Sequence changes in a nanobody directed at an anti-sigma factor antagonist

A threonine at the end of a helix, with an arginine beside it in the following loop, marked the site studied on this anti-sigma factor antagonist from Acidobacteriota. The binder was a nanobody of 121 residues. All structures were computed, and the effect of each change on binding was inferred from those predictions rather than measured.

Target sequence: MKFDVLEKGDVTVIQLSGRITLGSGDVKLRDKLVEELEKGKKKIVLDLGEVSFMDSAGLGELVAAYTSAKRHGAQVKLSNLTKKIDDLLDITRLSSVFETYNSTDEAVKSFKG

Starting nanobody: QVQLVESGGGLVQAGGSLRLSCAASGFTESIFQMAWYRQAPGKEREWVAAIVTSGGLPRYADSVKGRFTISRDNAKNTVYLQMNSLKPEDTAVYYCNVIVFIGDAGFANYWGQGTQVTVSA

A model of the two together, with the target as the first chain:
Amino acid sequence: MKFDVLEKGDVTVIQLSGRITLGSGDVKLRDKLVEELEKGKKKIVLDLGEVSFMDSAGLGELVAAYTSAKRHGAQVKLSNLTKKIDDLLDITRLSSVFETYNSTDEAVKSFKG
Amino acid sequence: QVQLVESGGGLVQAGGSLRLSCAASGFTESIFQMAWYRQAPGKEREWVAAIVTSGGLPRYADSVKGRFTISRDNAKNTVYLQMNSLKPEDTAVYYCNVIVFIGDAGFANYWGQGTQVTVSA
Repeated sequence: MKFDVLEKGDVTVIQLSGRITLGSGDVKLRDKLVEELEKGKKKIVLDLGEVSFMDSAGLGELVAAYTSAKRHGAQVKLSNLTKKIDDLLDITRLSSVFETYNSTDEAVKSFKG
Repeated sequence: QVQLVESGGGLVQAGGSLRLSCAASGFTESIFQMAWYRQAPGKEREWVAAIVTSGGLPRYADSVKGRFTISRDNAKNTVYLQMNSLKPEDTAVYYCNVIVFIGDAGFANYWGQGTQVTVSA
């Protein structure tokens, strides 16, 4: 799993690439997010457009990352979901928990609201 | 030979309480989520509550929020639904639902047989 961090105003965009699986992928996601939260970032977009695979441990880590961000008083939004991931959030009823957007730009704009 | 066995349904007066349980057995893959759905006569099955097995995150339909509490016992692969302040509108067959992941982003839903809950005025 690779991470690219971009700043768009006061919004921090974390672009995820590769496979979100048990082990290095999901551990790195939570570590990367907590790193940004401890820097005081409060507005986070997770860009999933380059995520090719997600298993149950990976989705569980995404849920845990969301919960951790909420405890830090931060908002996390998702962008660029593949159809597979979008369908997965629907069947698990997580689509109402995660605010999802078709593009990173839309997600960033939603914070200016 | 996956099994989901619901219990705890019954007849109760409005304002009363029931606790449903669903025991899951026979799963070879890790369960991602356990949930409760319900279906009243002549209506579509509707979601009631869900909880993720790793990290929790209980969620509720608006119609039951504040009255129902979902919880789980990881050691027994069992999910519970504590139903308080029951109303006649809660009358339905309640179904346990389990989601497991199969391979690359595949998933399967499993359903129990259902347990009847009847709330009389």

Residues were numbered sequentially along each chain, not by an antibody scheme. Every change was made in the binder, on the best design so far, here called the running best.

1. The first design introduced p.Ala105Asp in CDR3, where the alanine had packed against target Lys84. It was flagged as probably binding more loosely than the starting nanobody. No reliable pose emerged, so there was no evidence that the new carboxylate paired with the lysine. Binder Asp104 already formed a salt bridge there, and a second acid next to it may have been poorly accommodated.

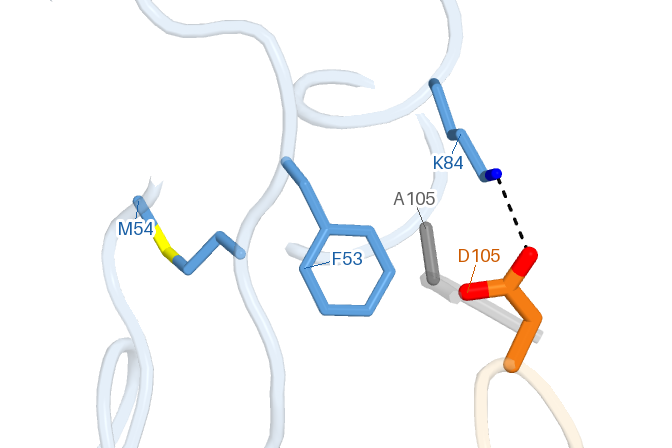
The p.Ala105Asp change with target Phe53, Met54 and Lys84, the old side chain in gray, the new one in orange and target residues in blue. Only one of the repeated predictions is pictured each time, with dashes for its possible hydrogen bonds; the text goes by what most predictions agree on, which may be fewer bonds.

2. The change p.Ile99Leu altered a CDR3 residue that lay against target Ile91 and Thr92. The predicted verdict for binding was impairment, and the variant could not be placed with confidence. Leucine is as large and nonpolar as isoleucine but branches one carbon further from the backbone, which suggested that shape mattered here.

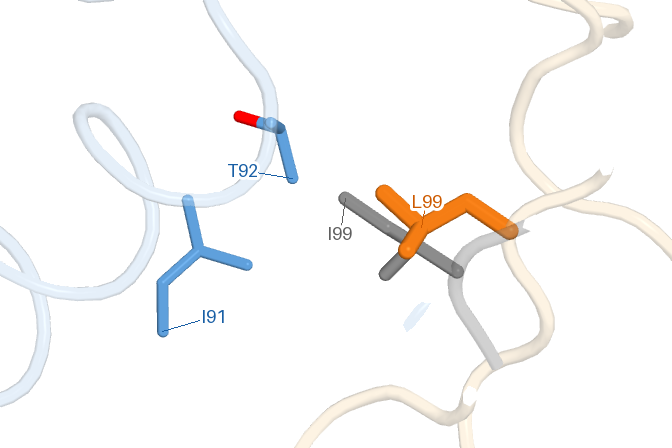
The p.Ile99Leu change beside target Ile91 and Thr92.

3. In CDR1, p.Phe32Asn replaced a ring that touched target Ser56, Leu59, Thr92 and Leu94. Judged against the running best, the variant's predicted hold was looser. Its position on the target was uncertain, but a short polar amide would probably have covered the two leucines poorly.

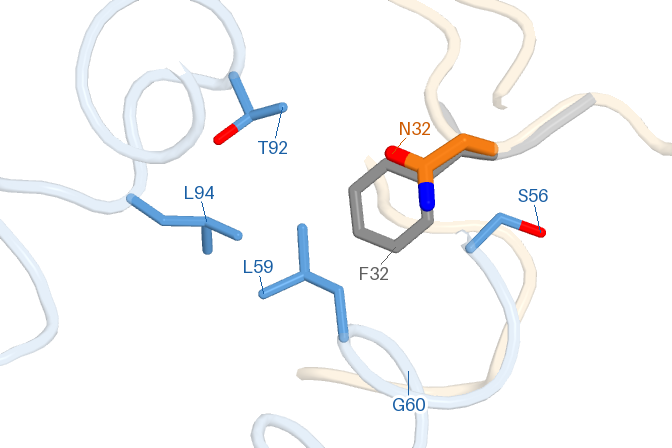
The p.Phe32Asn variant laid onto the earlier design's pose, with target Ser56, Leu59, Thr92 and Leu94.

4. The change p.Phe101Ala removed a CDR3 ring that packed on target Asp55, Ser56, Leu59 and Leu88. The computed outcome for binding was a gain, and this design became the running best. Ala101 made no stable contact with the target. Binder Asp104 gained a backbone hydrogen bond to target Lys84, while binder Ala105 lost its packing on that residue. The bulky ring may have hindered the seating of the loop, although the contacts alone did not settle the cause.

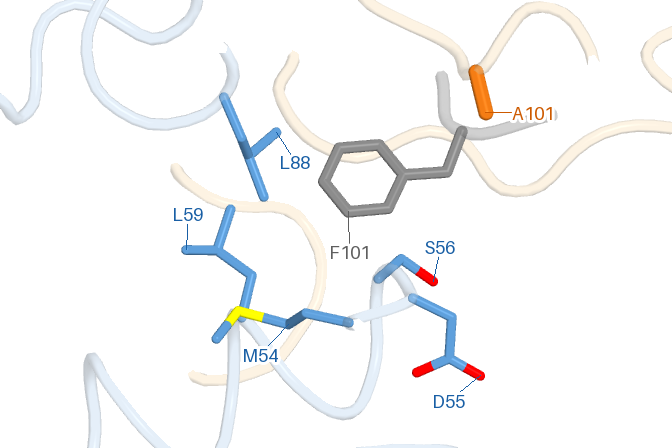
The p.Phe101Ala change with target Asp55, Ser56, Leu59 and Leu88.

5. Further along CDR3, p.Asp104Ser changed the residue that now made the backbone hydrogen bond to target Lys84. The binder was predicted to bind much as before, and the change was not kept. Serine preserved the bond, as expected of a main-chain interaction, so the acidic side chain appeared dispensable in this background.

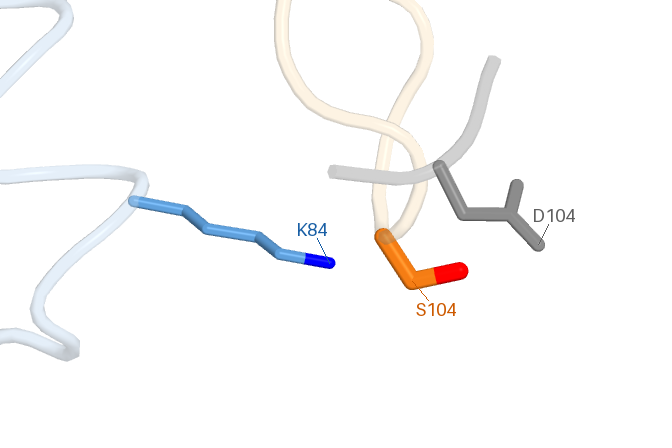
The p.Asp104Ser change beside target Lys84.

6. The change p.Phe32Tyr added a hydroxyl to the CDR1 ring, which at this stage contacted target Ser56, Leu59 and Thr92. The design was flagged as probably tighter and became the running best. Tyr32 formed a hydrogen bond to the backbone of target Met54 and packed on Asp55, Ser56, Leu59 and Leu88, the four target residues once touched by binder Phe101. The hydroxyl probably anchored the ring, perhaps in space that the earlier truncation had freed.

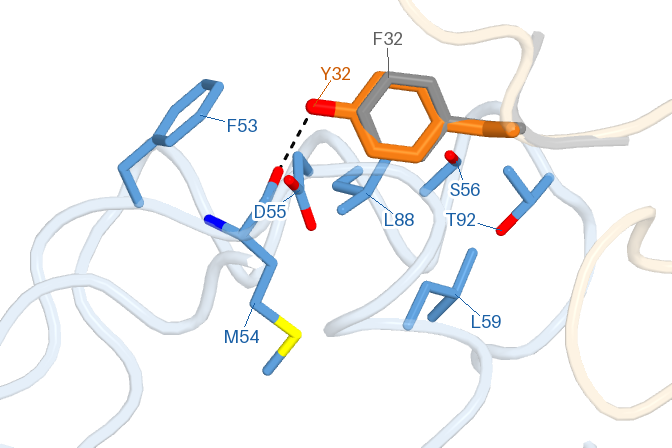
The p.Phe32Tyr change with target Met54, Asp55, Ser56, Leu59 and Leu88.

7. In CDR2, p.Ser54Ile enlarged a residue that only grazed target Ser56, Ala57 and Gly60. The predicted verdict was no appreciable change, and serine was retained. Isoleucine did pack on all three, but such small residues probably offered too shallow a surface to reward a larger hydrophobic group.

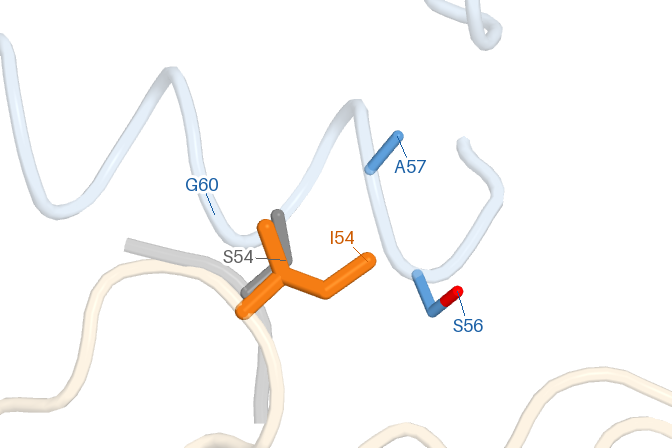
The p.Ser54Ile change with target Ser56, Ala57 and Gly60.

8. The change p.Gly103Ile placed a branched side chain at a CDR3 position that had made no lasting target contact. Against the running best, the modelled hold was far looser, and no dependable pose was found. Lost contacts could not account for this. Glycine permits backbone angles that isoleucine strongly disfavors, so the loop may have needed it to turn, or may have lacked room for a side chain.

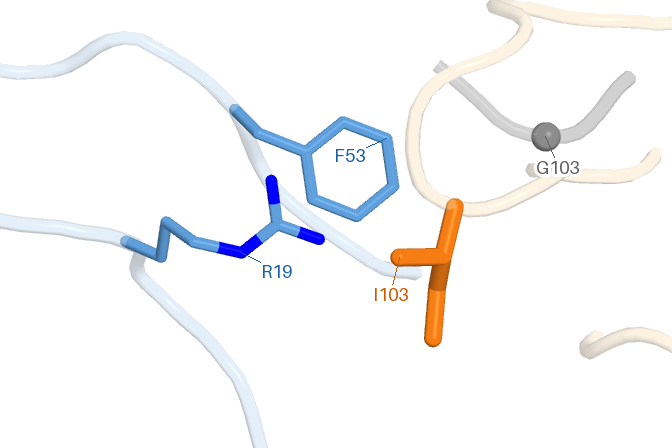
The p.Gly103Ile variant laid onto the earlier design's pose, with target Arg19 and Phe53.

9. In CDR1, p.Gln33His replaced a glutamine that packed on target Thr92 and hydrogen-bonded to its backbone. The computed outcome was a large loss, with no settled arrangement of the complex. Histidine can also donate a hydrogen bond, but its shorter, stiffer side chain may have been unable to reach the same backbone group.

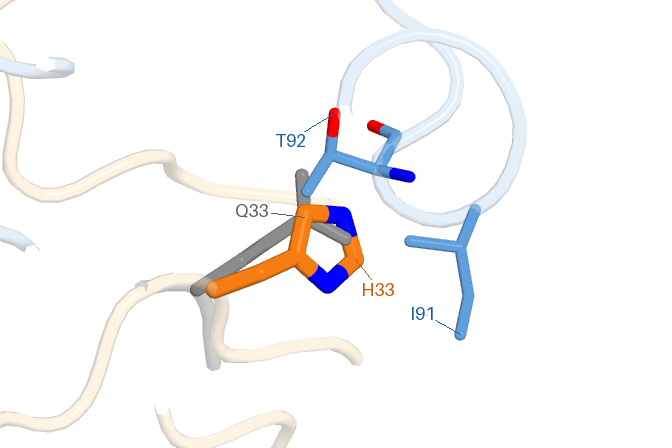
The p.Gln33His variant laid onto the earlier design's pose, with target Ile91 and Thr92.

10. The change p.Phe107Leu concerned a CDR3 ring that now spanned Lys84, Asp87, Leu88 and Ile91 along a target helix. The binder was predicted to bind much less readily, and its placement became unreliable. Since leucine is also hydrophobic, the breadth and flatness of the ring were probably needed to cover successive helical turns.

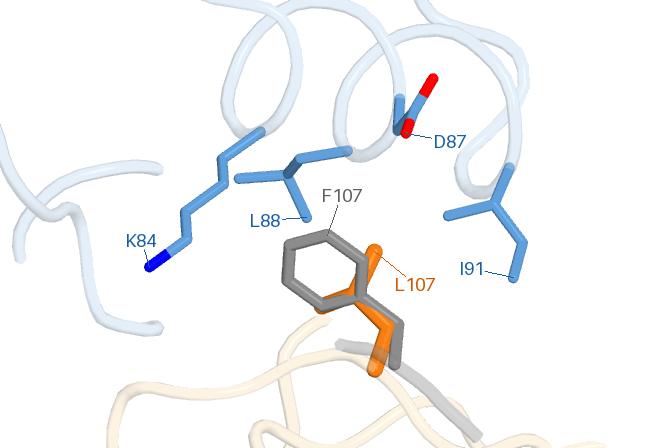
The p.Phe107Leu change with target Lys84, Asp87, Leu88 and Ile91.

11. With p.Ser54Gln, a long polar side chain replaced the CDR2 serine that lightly touched target Ser56, Ala57 and Gly60. The design was flagged as probably indistinguishable from the running best and was set aside. Glutamine packed on target Ser56 and Ala57, and binder Leu57 gained contact with target Tyr66. The similar outcomes for serine, isoleucine and glutamine suggested a tolerant position at the rim of the interface.

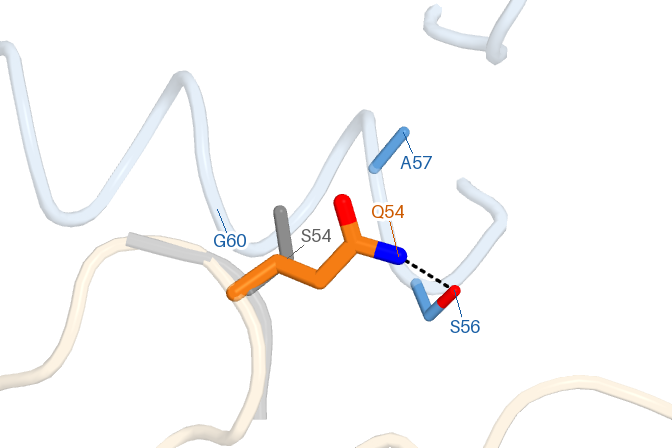
The p.Ser54Gln change with target Ser56, Ala57 and Gly60.

12. Also in CDR2, p.Leu57Phe replaced a leucine whose only contact in the running best was target Val63. The predicted verdict for binding was improvement, and the change was carried forward. Phe57 kept that contact and reached target Tyr66, Leu94 and Val97 as well. These residues formed a largely hydrophobic patch between a helix and a loop, which the broader ring probably filled more completely.

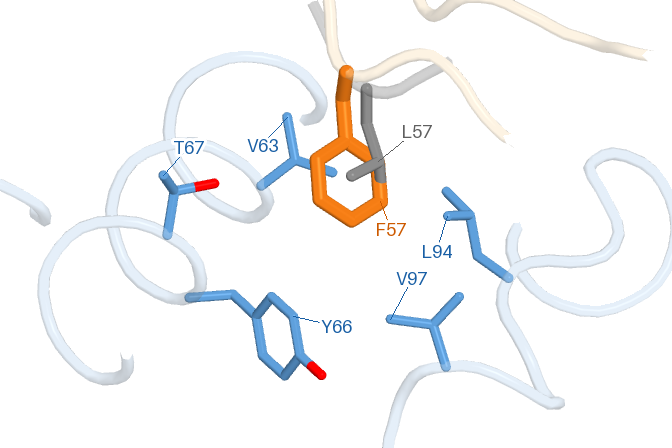
The p.Leu57Phe change with target Val63, Tyr66, Leu94 and Val97.

13. The change p.Ile99Leu was examined in this later background, where the isoleucine still packed on target Ile91 and Thr92. The variant's predicted hold was looser than that of the running best. Leucine touched only Ile91. Binder Gln33 and Arg59 lost their hydrogen bonds to the backbone of target Thr92 and Arg93, respectively, and binder Phe107 left target Lys84. Binder Asp104 gained a salt bridge to target Arg19 and packing on Phe53, apparently without making up the deficit. The altered branching seemed to have shifted the wider interface.

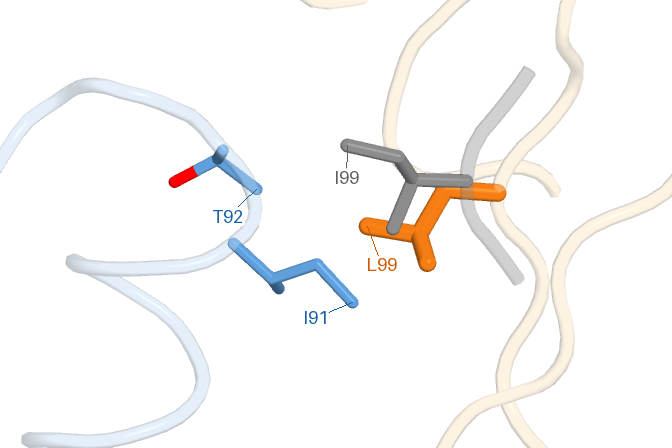
The p.Ile99Leu change in the later background, with target Ile91 and Thr92.

14. The change p.Tyr32Phe removed the hydroxyl from a residue that hydrogen-bonded to the target Met54 backbone and packed on Asp55, Ser56, Leu59 and Leu88. The computed outcome was a large loss, and no trustworthy pose remained. Because the two side chains differ only in that group, the result supported its proposed role as an anchor.

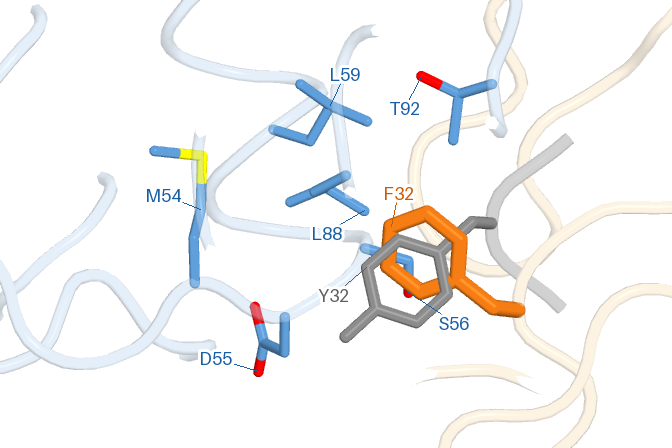
The p.Tyr32Phe change with target Met54, Asp55, Ser56, Leu59 and Leu88.

15. In CDR2, p.Arg59Lys replaced an arginine that hydrogen-bonded to the backbone of target Thr92 and Arg93 and packed on Leu94. The binder was expected to bind far less readily. Lysine packed on target Arg93 and Leu94 and kept the bond to Arg93, but not that to Thr92. Binder Gln33 also lost its bond to Thr92, and binder Asn109 its contact with target Ile91. Positive charge alone thus seemed insufficient, probably because arginine's guanidinium group could bridge two backbone carbonyls more effectively than a single amine.

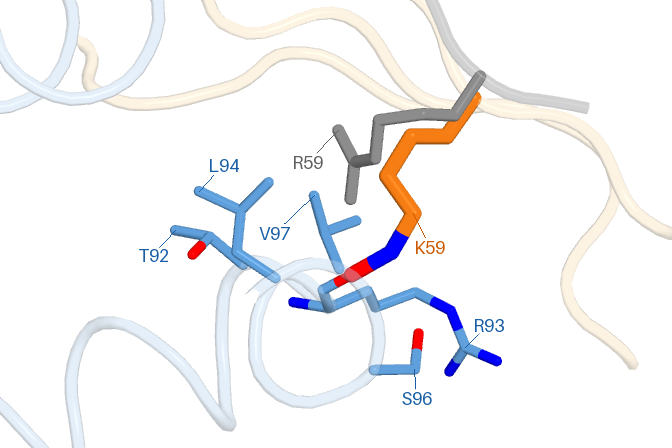
The p.Arg59Lys change with target Thr92, Arg93 and Leu94.

16. With p.Tyr32Gln, a flexible amide replaced the ring that bonded to target Met54 and lay against Asp55, Ser56, Leu59 and Leu88. The design was flagged as probably much looser than the running best and could not be positioned reliably. Taken with the asparagine and phenylalanine variants, this suggested that the position was best served by an aromatic ring and a polar tip together.

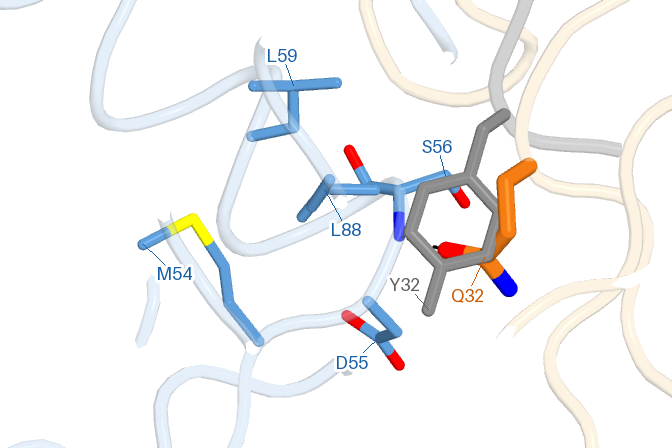
The p.Tyr32Gln change with target Met54, Asp55, Ser56, Leu59 and Leu88.

17. The change p.Arg59Ser shortened the CDR2 side chain that reached the backbone of target Thr92 and Arg93 and rested on Leu94. The predicted verdict was severe impairment, with the binding geometry left unresolved. Serine was presumably too short to supply either hydrogen bond, consistent with the need for reach and several donors inferred from the lysine variant.

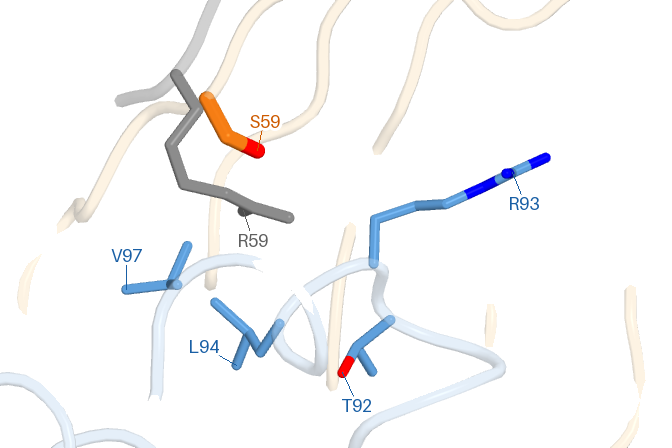
The p.Arg59Ser change with target Thr92, Arg93 and Leu94.

18. In CDR3, p.Ile99Asp put a charge in place of the isoleucine lying on target Ile91 and Thr92. Judged against the running best, the modelled hold was looser. Aspartate still touched both residues, although binder Asn109 lost contact with target Ile91. Partly burying a carboxylate against a nonpolar surface was probably costly. Since leucine had also fallen short, both hydrophobicity and shape appeared to count.

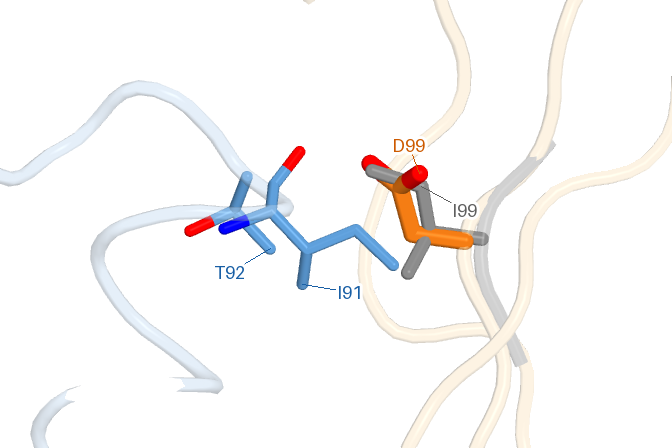
The p.Ile99Asp change beside target Ile91 and Thr92.

The best design overall was the twelfth, p.Phe32Tyr+p.Leu57Phe+p.Phe101Ala. It was predicted to bind far better than the starting nanobody, although confidence in its modelled interface was only moderate.

Final nanobody: QVQLVESGGGLVQAGGSLRLSCAASGFTESIYQMAWYRQAPGKEREWVAAIVTSGGFPRYADSVKGRFTISRDNAKNTVYLQMNSLKPEDTAVYYCNVIVAIGDAGFANYWGQGTQVTVSA

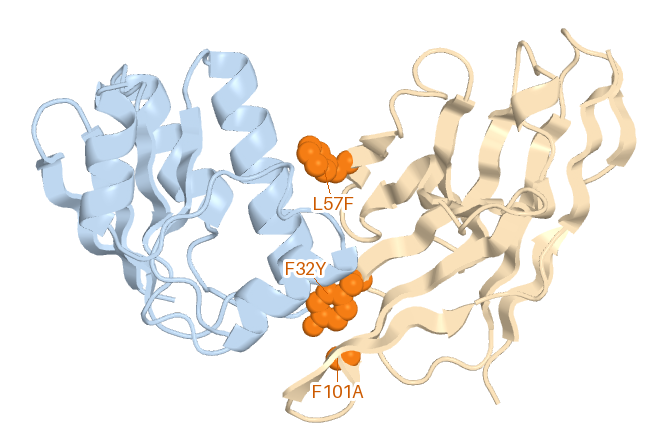
The whole final complex, with the target in pale blue, the binder in pale orange and side chains that differ from the start as orange spheres.

The predictions favored a binder that combined hydrogen bonds to the target's backbone with well-fitted nonpolar packing. Binder Gln33 and Arg59 supplied long donor side chains for the backbone at target Thr92 and Arg93, while binder Tyr32 bonded to target Met54 and covered Leu59 and Leu88. Broad aromatic rings were preferred at binder position 57, over target Val63, Tyr66, Leu94 and Val97, and at 107, along the helix from target Lys84 to Ile91. Isoleucine suited binder position 99, against target Ile91 and Thr92. Binder Trp47, Val52 and Asn109 added packing but were not varied.

Within CDR3, the predictions favored alanine over phenylalanine at 101 and glycine over isoleucine at 103, whereas positions 54 in CDR2 and 104 in CDR3 tolerated the substitutions tried. They argued against aspartate at binder positions 99 and 105, against amides at 32, and against seemingly conservative exchanges that removed a hydroxyl, a guanidinium group, a ring or a well-placed branch from the core of the interface.